# Reading a nanobody interface on ribonuclease VapC

The target is ribonuclease VapC from Opitutae, possibly just one domain of it. All structures and outcomes here are a model's predictions, plausible but untested by experiment.

Target sequence: MKYLLDTHAAVWALEESPHLSPRVRDLILDRSPADFVIADVTILEVACLIRSSRLPRKEDPVARLEKLCALFLPVRITTQIAWRAASLDWAHRDPADRLICATALEHDLILVTRARKITEWGAVPVFIVFYVKKFSLCFASH

Starting nanobody: QVQLVESGGGLVQAEGSLRLSCLVSGDIPVIFGMGWYRQAPGKQREFVARILWNNYTKYADSVRGRFTISKDNSKKTLYLQMGSLQPEDTAVYYCRLELRGSYWGQGTQVTVSS

The predicted pose of the binder on its target:
Amino acid sequence: MKYLLDTHAAVWALEESPHLSPRVRDLILDRSPADFVIADVTILEVACLIRSSRLPRKEDPVARLEKLCALFLPVRITTQIAWRAASLDWAHRDPADRLICATALEHDLILVTRARKITEWGAVPVFIVFYVKKFSLCFASH
Amino acid sequence: QVQLVESGGGLVQAEGSLRLSCLVSGDIPVIFGMGWYRQAPGKQREFVARILWNNYTKYADSVRGRFTISKDNSKKTLYLQMGSLQPEDTAVYYCRLELRGSYWGQGTQVTVSS
């Protein structure tokens, strides 16, 4: 385990048609699947995106979420992660972002993200991703 | 209970071509990636080519431009099209399946004579 994918990077995996950053492509292409994980809360966030039609509903939504978890191992929210998330010295209050960052800190993971609030906060090691071009707005989450 | 069976190896003259196949059997819900590796006598196993679930590919520098990896999901088969073969390509070629662990085939011999 080395990299934690944020929700946006996880959505890229489900789309299977990459217009995502070449940096993320190269990172994944050069490494073992054992190096990549997601946070438990990312499963819920992706489910919400499927529910709200921000992702195409091509197949059974549960099967798509199972595919995500088979590609990238979900890291459970433990009592230690929950306490760290609640205790972060960070004004940003989004519970998902706090849980993702706490998961990265508790497991010494590098967070793959484009979220400026996380990168500017600077408390979590990051692999910063940039989009080269906007992907179709029907499928992208910003 | 995943099994990988390679085929298509054999003896070929230099500058010739071969197509290797790897049939994947068993209950496999999602495959992260698949690849080909090779091992010449007295050498360590080395990377040849890799294809991910999203069809991104990577090649070893020694085979770039000569070999093409592909897959056919409906046939559960991985392919390696090998062109412009040289004697240094002589090796046992292994198919690898990348899930959470790794699964390896038993290998197929490729021998390139000059």

Residues are numbered sequentially along each chain, without an antibody numbering scheme. The nanobody starts on a largely helical surface, with all three of its binding loops, the CDRs, in contact. In CDR1, Val30 and Phe32 rest on target side chains. CDR2 covers the target's Ile28 and Leu29 and adds hydrogen bonds and a salt bridge, while CDR3 reaches the target's Pro33. Every substitution is made in the nanobody, on the best design so far.

## 1. Asn55→Thr

Asn55 in CDR2 has no steady contact with the target. What happens with a branched threonine here?

Prediction: The mutant is inferior by the score and cannot be placed reliably. The contacts offer no explanation.

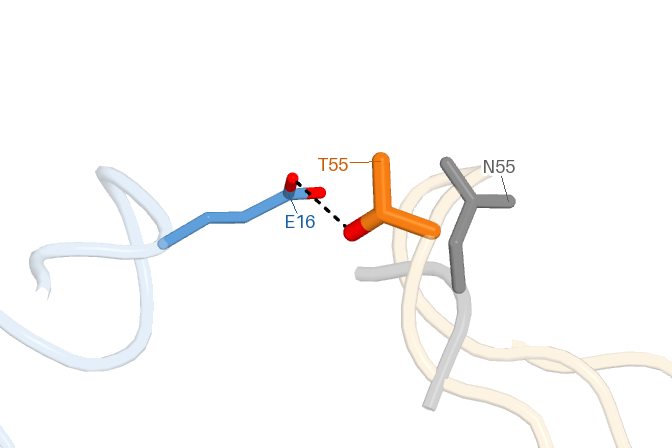
Asn55→Thr near target Glu16, with the old side chain gray, the new one orange and the target blue. Throughout, dashed lines are the polar contacts of just the one model drawn; some don't hold up in repeat predictions, and the text doesn't count them.

## 2. Arg50→Lys + Lys58→Arg

In CDR2, Arg50 hydrogen-bonds to the target backbone at Ile28, Leu29 and Arg31, and Lys58 forms a salt bridge with target Asp30. Are the two positive residues interchangeable?

Prediction: The swap is predicted to weaken binding, and the pose is uncertain. Lysine may be unable to reproduce arginine's spread of hydrogen bonds, though either substitution could be responsible.

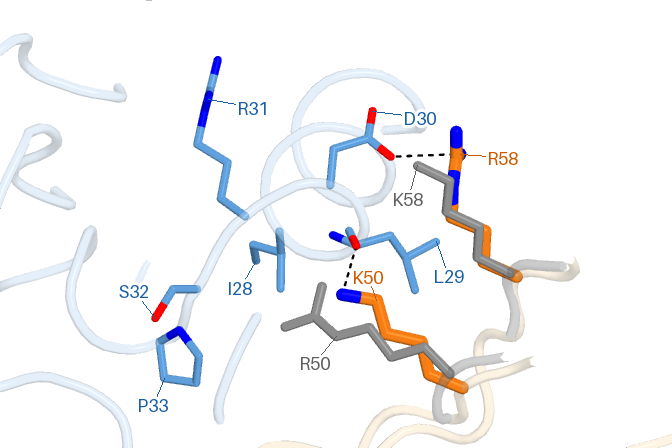
Arg50→Lys + Lys58→Arg beside target Ile28 through Pro33.

## 3. Lys58→Arg

How does changing only Lys58, the partner of target Asp30, turn out?

Prediction: This too is inferior by the score, with no dependable pose. The charge is preserved, so side-chain shape may matter here.

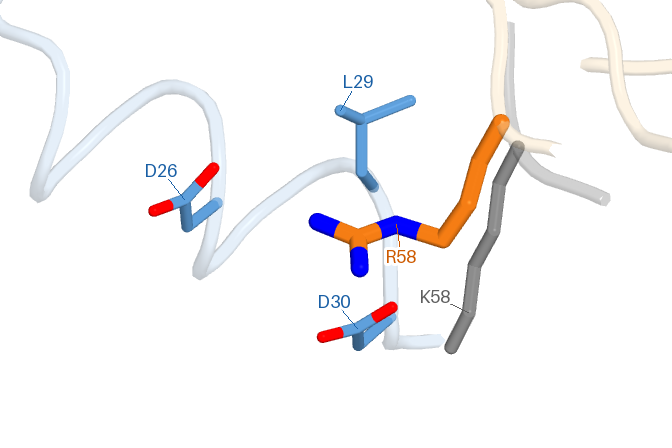
Lys58→Arg with target Asp26, Leu29 and Asp30.

## 4. Tyr56→His + Arg100→Ile

Tyr56 in CDR2 lies against target Pro18, Arg25 and Leu29, while Arg100 in CDR3 hydrogen-bonds to the backbone of target Pro33. What do a smaller ring and a nonpolar side chain do?

Prediction: They are predicted to weaken binding greatly, leaving the placement unresolved. Histidine covers less surface and isoleucine has no side-chain hydrogen-bond donor, so both could contribute.

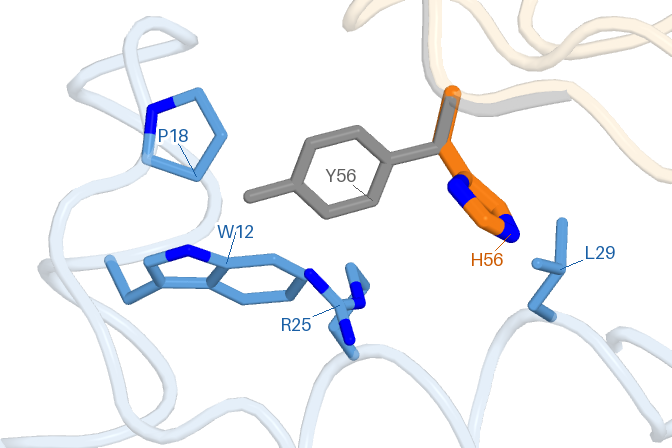
Tyr56→His, overlaid on the earlier pose, with target Trp12, Pro18, Arg25 and Leu29.

## 5. Phe32→Arg + Leu52→Thr

Phe32 touches target Ile28 and Pro33, and Leu52 in CDR2 touches target Ile28 and Leu29. How do polar replacements fare?

Prediction: The mutant is far inferior by the score and finds no convincing pose. These nonpolar target residues probably prefer nonpolar neighbors.

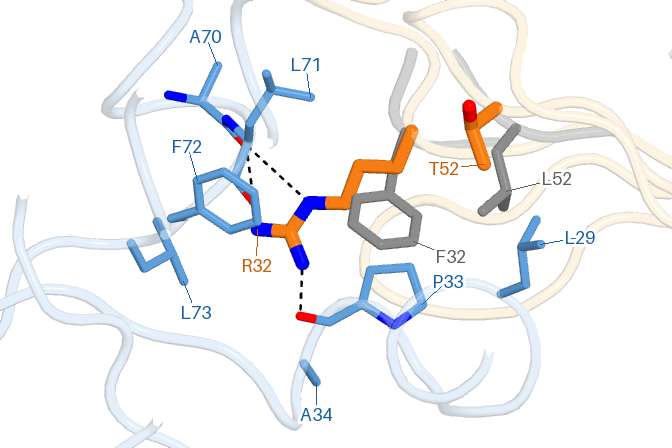
Phe32→Arg + Leu52→Thr with target Leu29, Pro33, Leu71 and Phe72.

## 6. Arg50→Trp + Glu98→Trp

Arg50 bonds to the target backbone, and Glu98 in CDR3 leans on target Pro33. What follows when both become large aromatics?

Prediction: The pair is predicted to weaken binding sharply, with no reliable placement. Lost hydrogen bonds or crowding could be the cause.

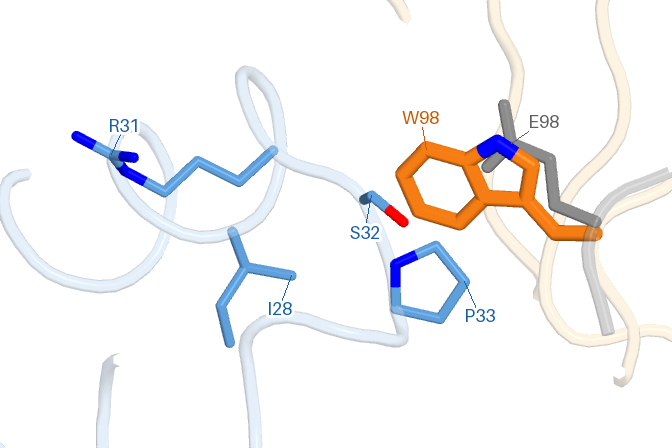
Glu98→Trp, overlaid on the earlier pose, with target Ile28, Arg31, Ser32 and Pro33.

## 7. Tyr56→Asn

What if a small amide alone replaces the ring lying on target Pro18, Arg25 and Leu29?

Prediction: By the score this is far inferior, and its pose is doubtful. Tyrosine's broad face appears to matter, in keeping with mutant 4.

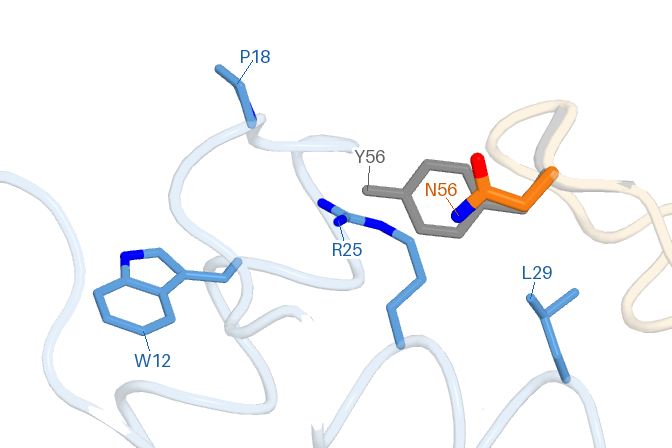
Tyr56→Asn with target Trp12, Pro18, Arg25 and Leu29.

## 8. Phe32→Arg + Arg50→Lys

Phe32 contacts target Ile28 and Pro33, and Arg50 holds the nearby backbone. How do these substitutions behave together?

Prediction: They are predicted to weaken binding greatly, again without a trustworthy pose. Lost nonpolar packing and fewer hydrogen-bond donors are both plausible causes.

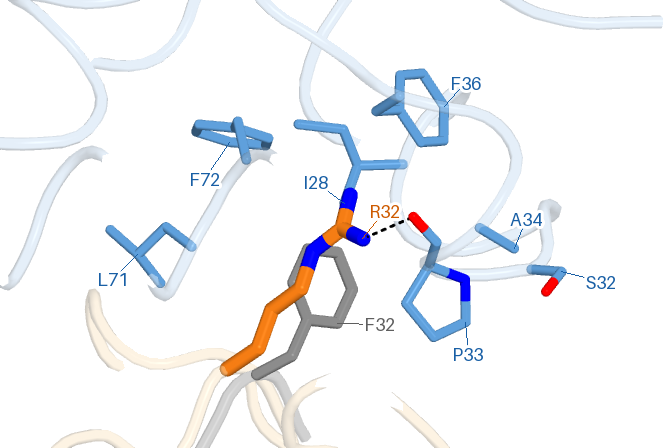
Phe32→Arg with target Ile28, Pro33, Phe36 and Leu71.

## 9. Gly33→Trp + Asn55→Thr

Neither Gly33 in CDR1 nor Asn55 touches the target consistently. What comes of adding a large ring along with the threonine?

Prediction: The mutant is far superior by the score and becomes the best design so far. Trp33 nestles against target Ile28, Pro33, Phe36 and Leu71 and hydrogen-bonds to the Leu71 backbone. The backbone of Thr55 bonds to target Glu16. The nanobody shifts, moving Phe32 off target Ile28 and onto Ala70 and Leu71.

Since threonine alone was inferior, tryptophan filling a hydrophobic patch is the likelier driver, although it is never tested by itself.

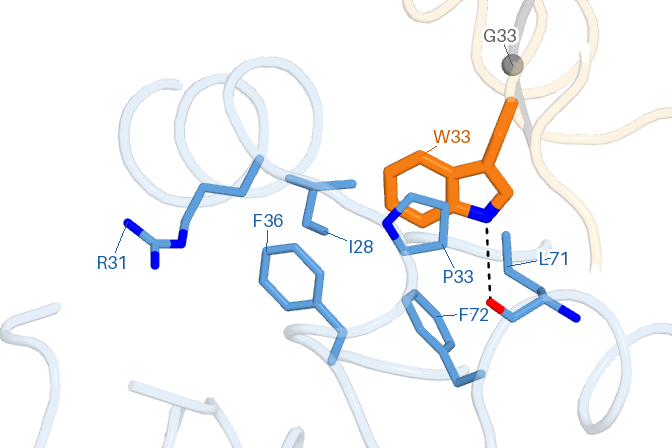
Gly33→Trp with target Ile28, Pro33, Phe36, Leu71 and Phe72.

## 10. Phe32→Leu

Phe32 now spans target Lys67, Ala70 and Leu71. How does a smaller hydrophobic residue compare?

Prediction: It is predicted to weaken binding greatly. Leu32 reaches only target Leu71, the pose shifts, and Trp33 loses target Phe36. Leucine seems too small to cover this stretch of helix.

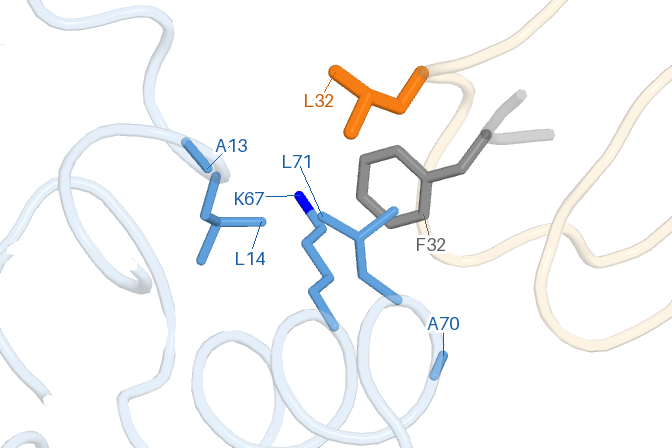
Phe32→Leu with target Lys67, Ala70 and Leu71.

## 11. Val30→His + Asn54→Ser

Val30 only grazes target Lys67 and Ala70, and Asn54 in CDR2 bonds to target Glu16 through its own backbone. What does enlarging one and shrinking the other do?

Prediction: The pair is predicted to strengthen binding and is carried forward. His30 settles against both target residues and Ser54 keeps the backbone bond, although Trp33 loses target Phe36. Fuller packing by histidine may explain the gain, but the two effects cannot be separated.

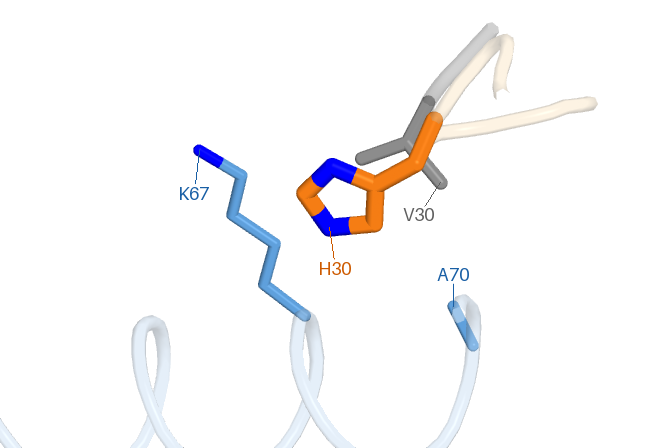
Val30→His with target Lys67 and Ala70.

## 12. Phe32→Leu

Phe32 still covers target Lys67, Ala70 and Leu71. How does leucine fare with His30 nearby?

Prediction: Once more it is far inferior by the score. Leu32 keeps only target Leu71, and His30 loses target Ala70, suggesting that the ring also helps seat the rest of the loop.

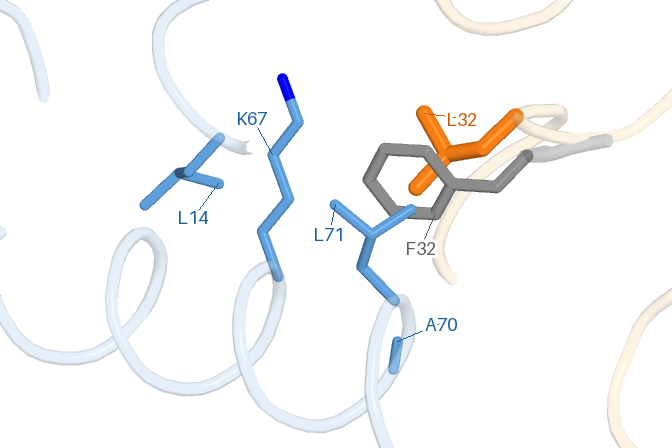
Phe32→Leu with target Leu14, Lys67, Ala70 and Leu71.

## 13. Trp53→Ile

Trp53 in CDR2 rests on target Glu16 and Lys67, and its backbone bonds to Glu16. What happens with a compact, branched side chain?

Prediction: The mutant is superior by the score and becomes the best design so far. Ile53 keeps the bond and contacts target Leu14, Glu16 and Leu71. Trp33 regains target Phe36 and its bond to the Leu71 backbone. Isoleucine probably fits between the leucines better, letting Trp33 seat fully.

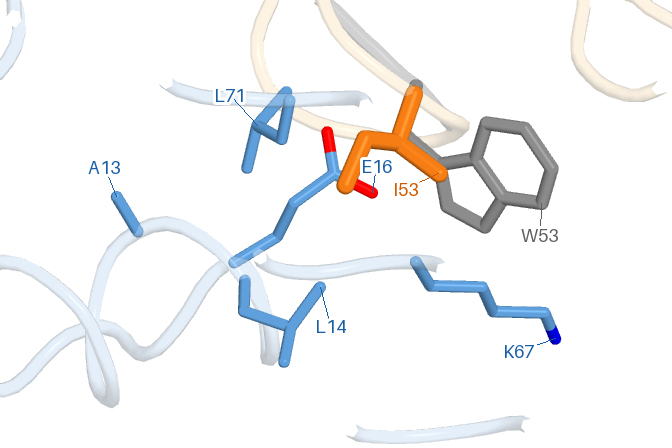
Trp53→Ile with target Leu14, Glu16, Lys67 and Leu71.

## 14. Leu52→Gln + Ser54→Phe

Leu52 sits against target Ile28 and Leu71, and the backbone of Ser54 bonds to target Glu16. What is the effect of polarity at one and bulk at the other?

Prediction: The combination is predicted to weaken binding greatly, and no clear pose emerges. Glutamine may suit the nonpolar site poorly, or phenylalanine may crowd the loop.

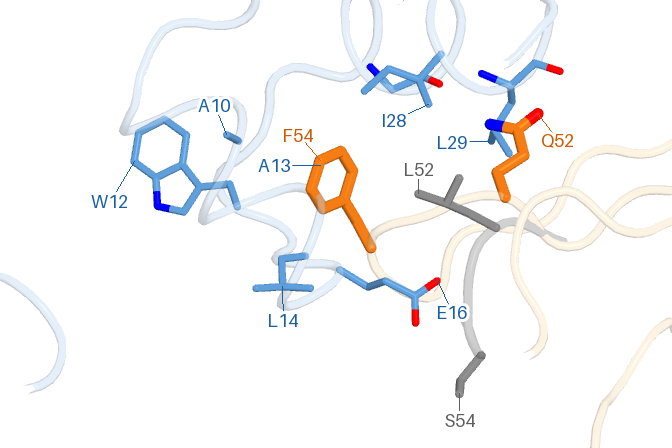
Leu52→Gln + Ser54→Phe, overlaid on the earlier pose, with target Ala13, Glu16, Ile28 and Leu29.

## 15. Arg50→Asn + Thr55→His

Arg50 bonds to the target backbone at Leu29 and Arg31, while Thr55 bonds to target Glu16 through both backbone and side chain. How do other polar residues compare?

Prediction: They are far inferior by the score. Asn50 reaches only Leu29, and His55 keeps its backbone bond but trades the side-chain bond for packing on Glu16. Trp33 also loses target Phe36 and its hydrogen bond. The thinner bond network is a likely cause.

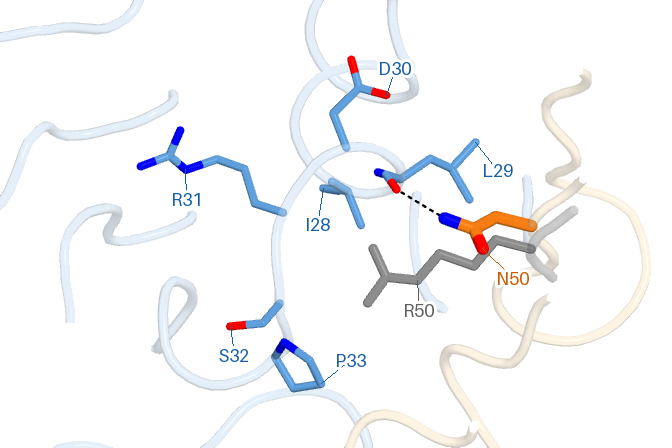
Arg50→Asn beside target Ile28 through Pro33.

## 16. Leu52→Met + Ile53→Leu

Leu52 contacts target Ile28 and Leu71, and Ile53 contacts target Leu14, Glu16 and Leu71. What do similar hydrophobic residues achieve?

Prediction: The exchange is predicted to weaken binding. Met52 trades target Ile28 for Ala13, Leu53 keeps the packing but loses the backbone bond to Glu16, and Trp33 leaves target Phe36. Exact shape appears to count alongside hydrophobicity.

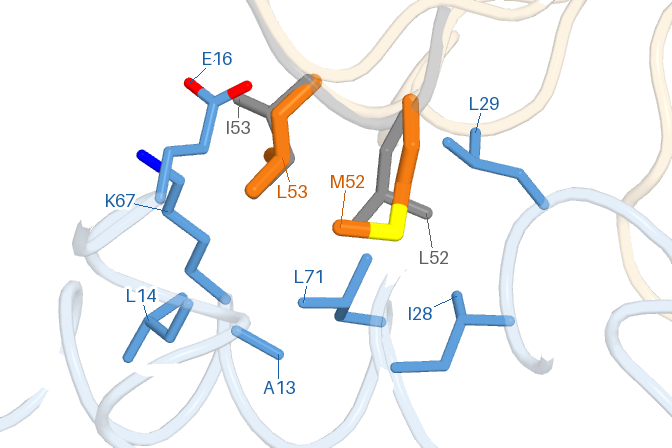
Leu52→Met + Ile53→Leu with target Ala13, Leu14, Glu16, Ile28 and Leu71.

## 17. Trp33→Leu + Ile53→Trp

Trp33 covers target Ile28, Pro33, Phe36, Leu71 and Phe72, while Ile53 meets target Leu14, Glu16 and Leu71. What if the large ring moves from position 33 to 53?

Prediction: The mutant is far inferior by the score, and the pose shifts. Leu33 touches only target Pro33. Trp53 lies on target Ala13, Glu16, Leu20 and Arg25 and bonds to the Ala13 backbone. Uncovering the hydrophobic patch probably hurts, but this also undoes the favorable substitution of mutant 13.

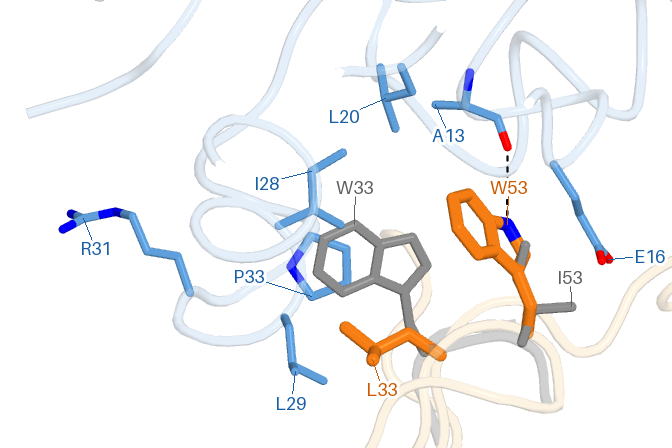
Trp33→Leu + Ile53→Trp, with the old binder overlaid on the new pose, near target Ala13, Glu16, Ile28 and Pro33.

## The resulting design

Mutant 13 is the best overall, carrying Val30→His + Gly33→Trp + Trp53→Ile + Asn54→Ser + Asn55→Thr. It is far superior to the start by the score, and its interface is predicted with confidence.

Final nanobody: QVQLVESGGGLVQAEGSLRLSCLVSGDIPHIFWMGWYRQAPGKQREFVARILISTYTKYADSVRGRFTISKDNSKKTLYLQMGSLQPEDTAVYYCRLELRGSYWGQGTQVTVSS

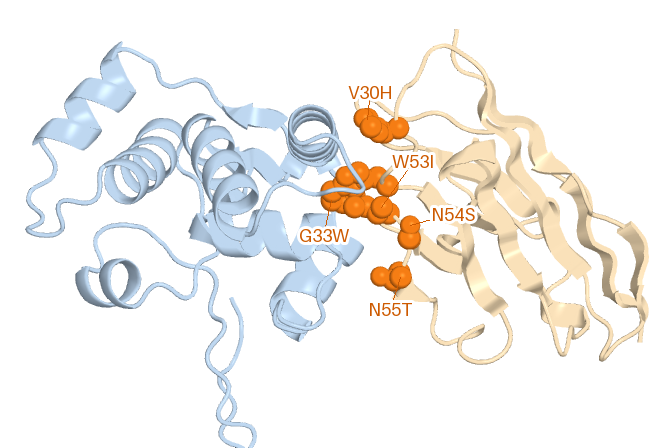
The final complex, with the target pale blue, the nanobody pale orange and the side chains that differ from the start as orange spheres.

## What this target wants

The predictions favor a hydrophobic center around target Ile28 and Leu71. On the nanobody, that means a large aromatic at 33, phenylalanine at 32, and closely fitting aliphatic residues, Leu52 and Ile53. His30 extends the contact along target Lys67 and Ala70.

Around this center, they favor Arg50 bonding to the target backbone, Lys58 pairing with target Asp30, and Tyr56 covering target Arg25 and Leu29. The backbone of nanobody residues 53 to 56 holds target Glu16, aided by the Thr55 hydroxyl.

They disfavor shrinking Phe32 or Tyr56, restoring tryptophan at 53, and putting arginine at 58. Replacing Trp33 or Arg50, or making position 52 polar, also looks unwise, though that evidence comes only from paired substitutions.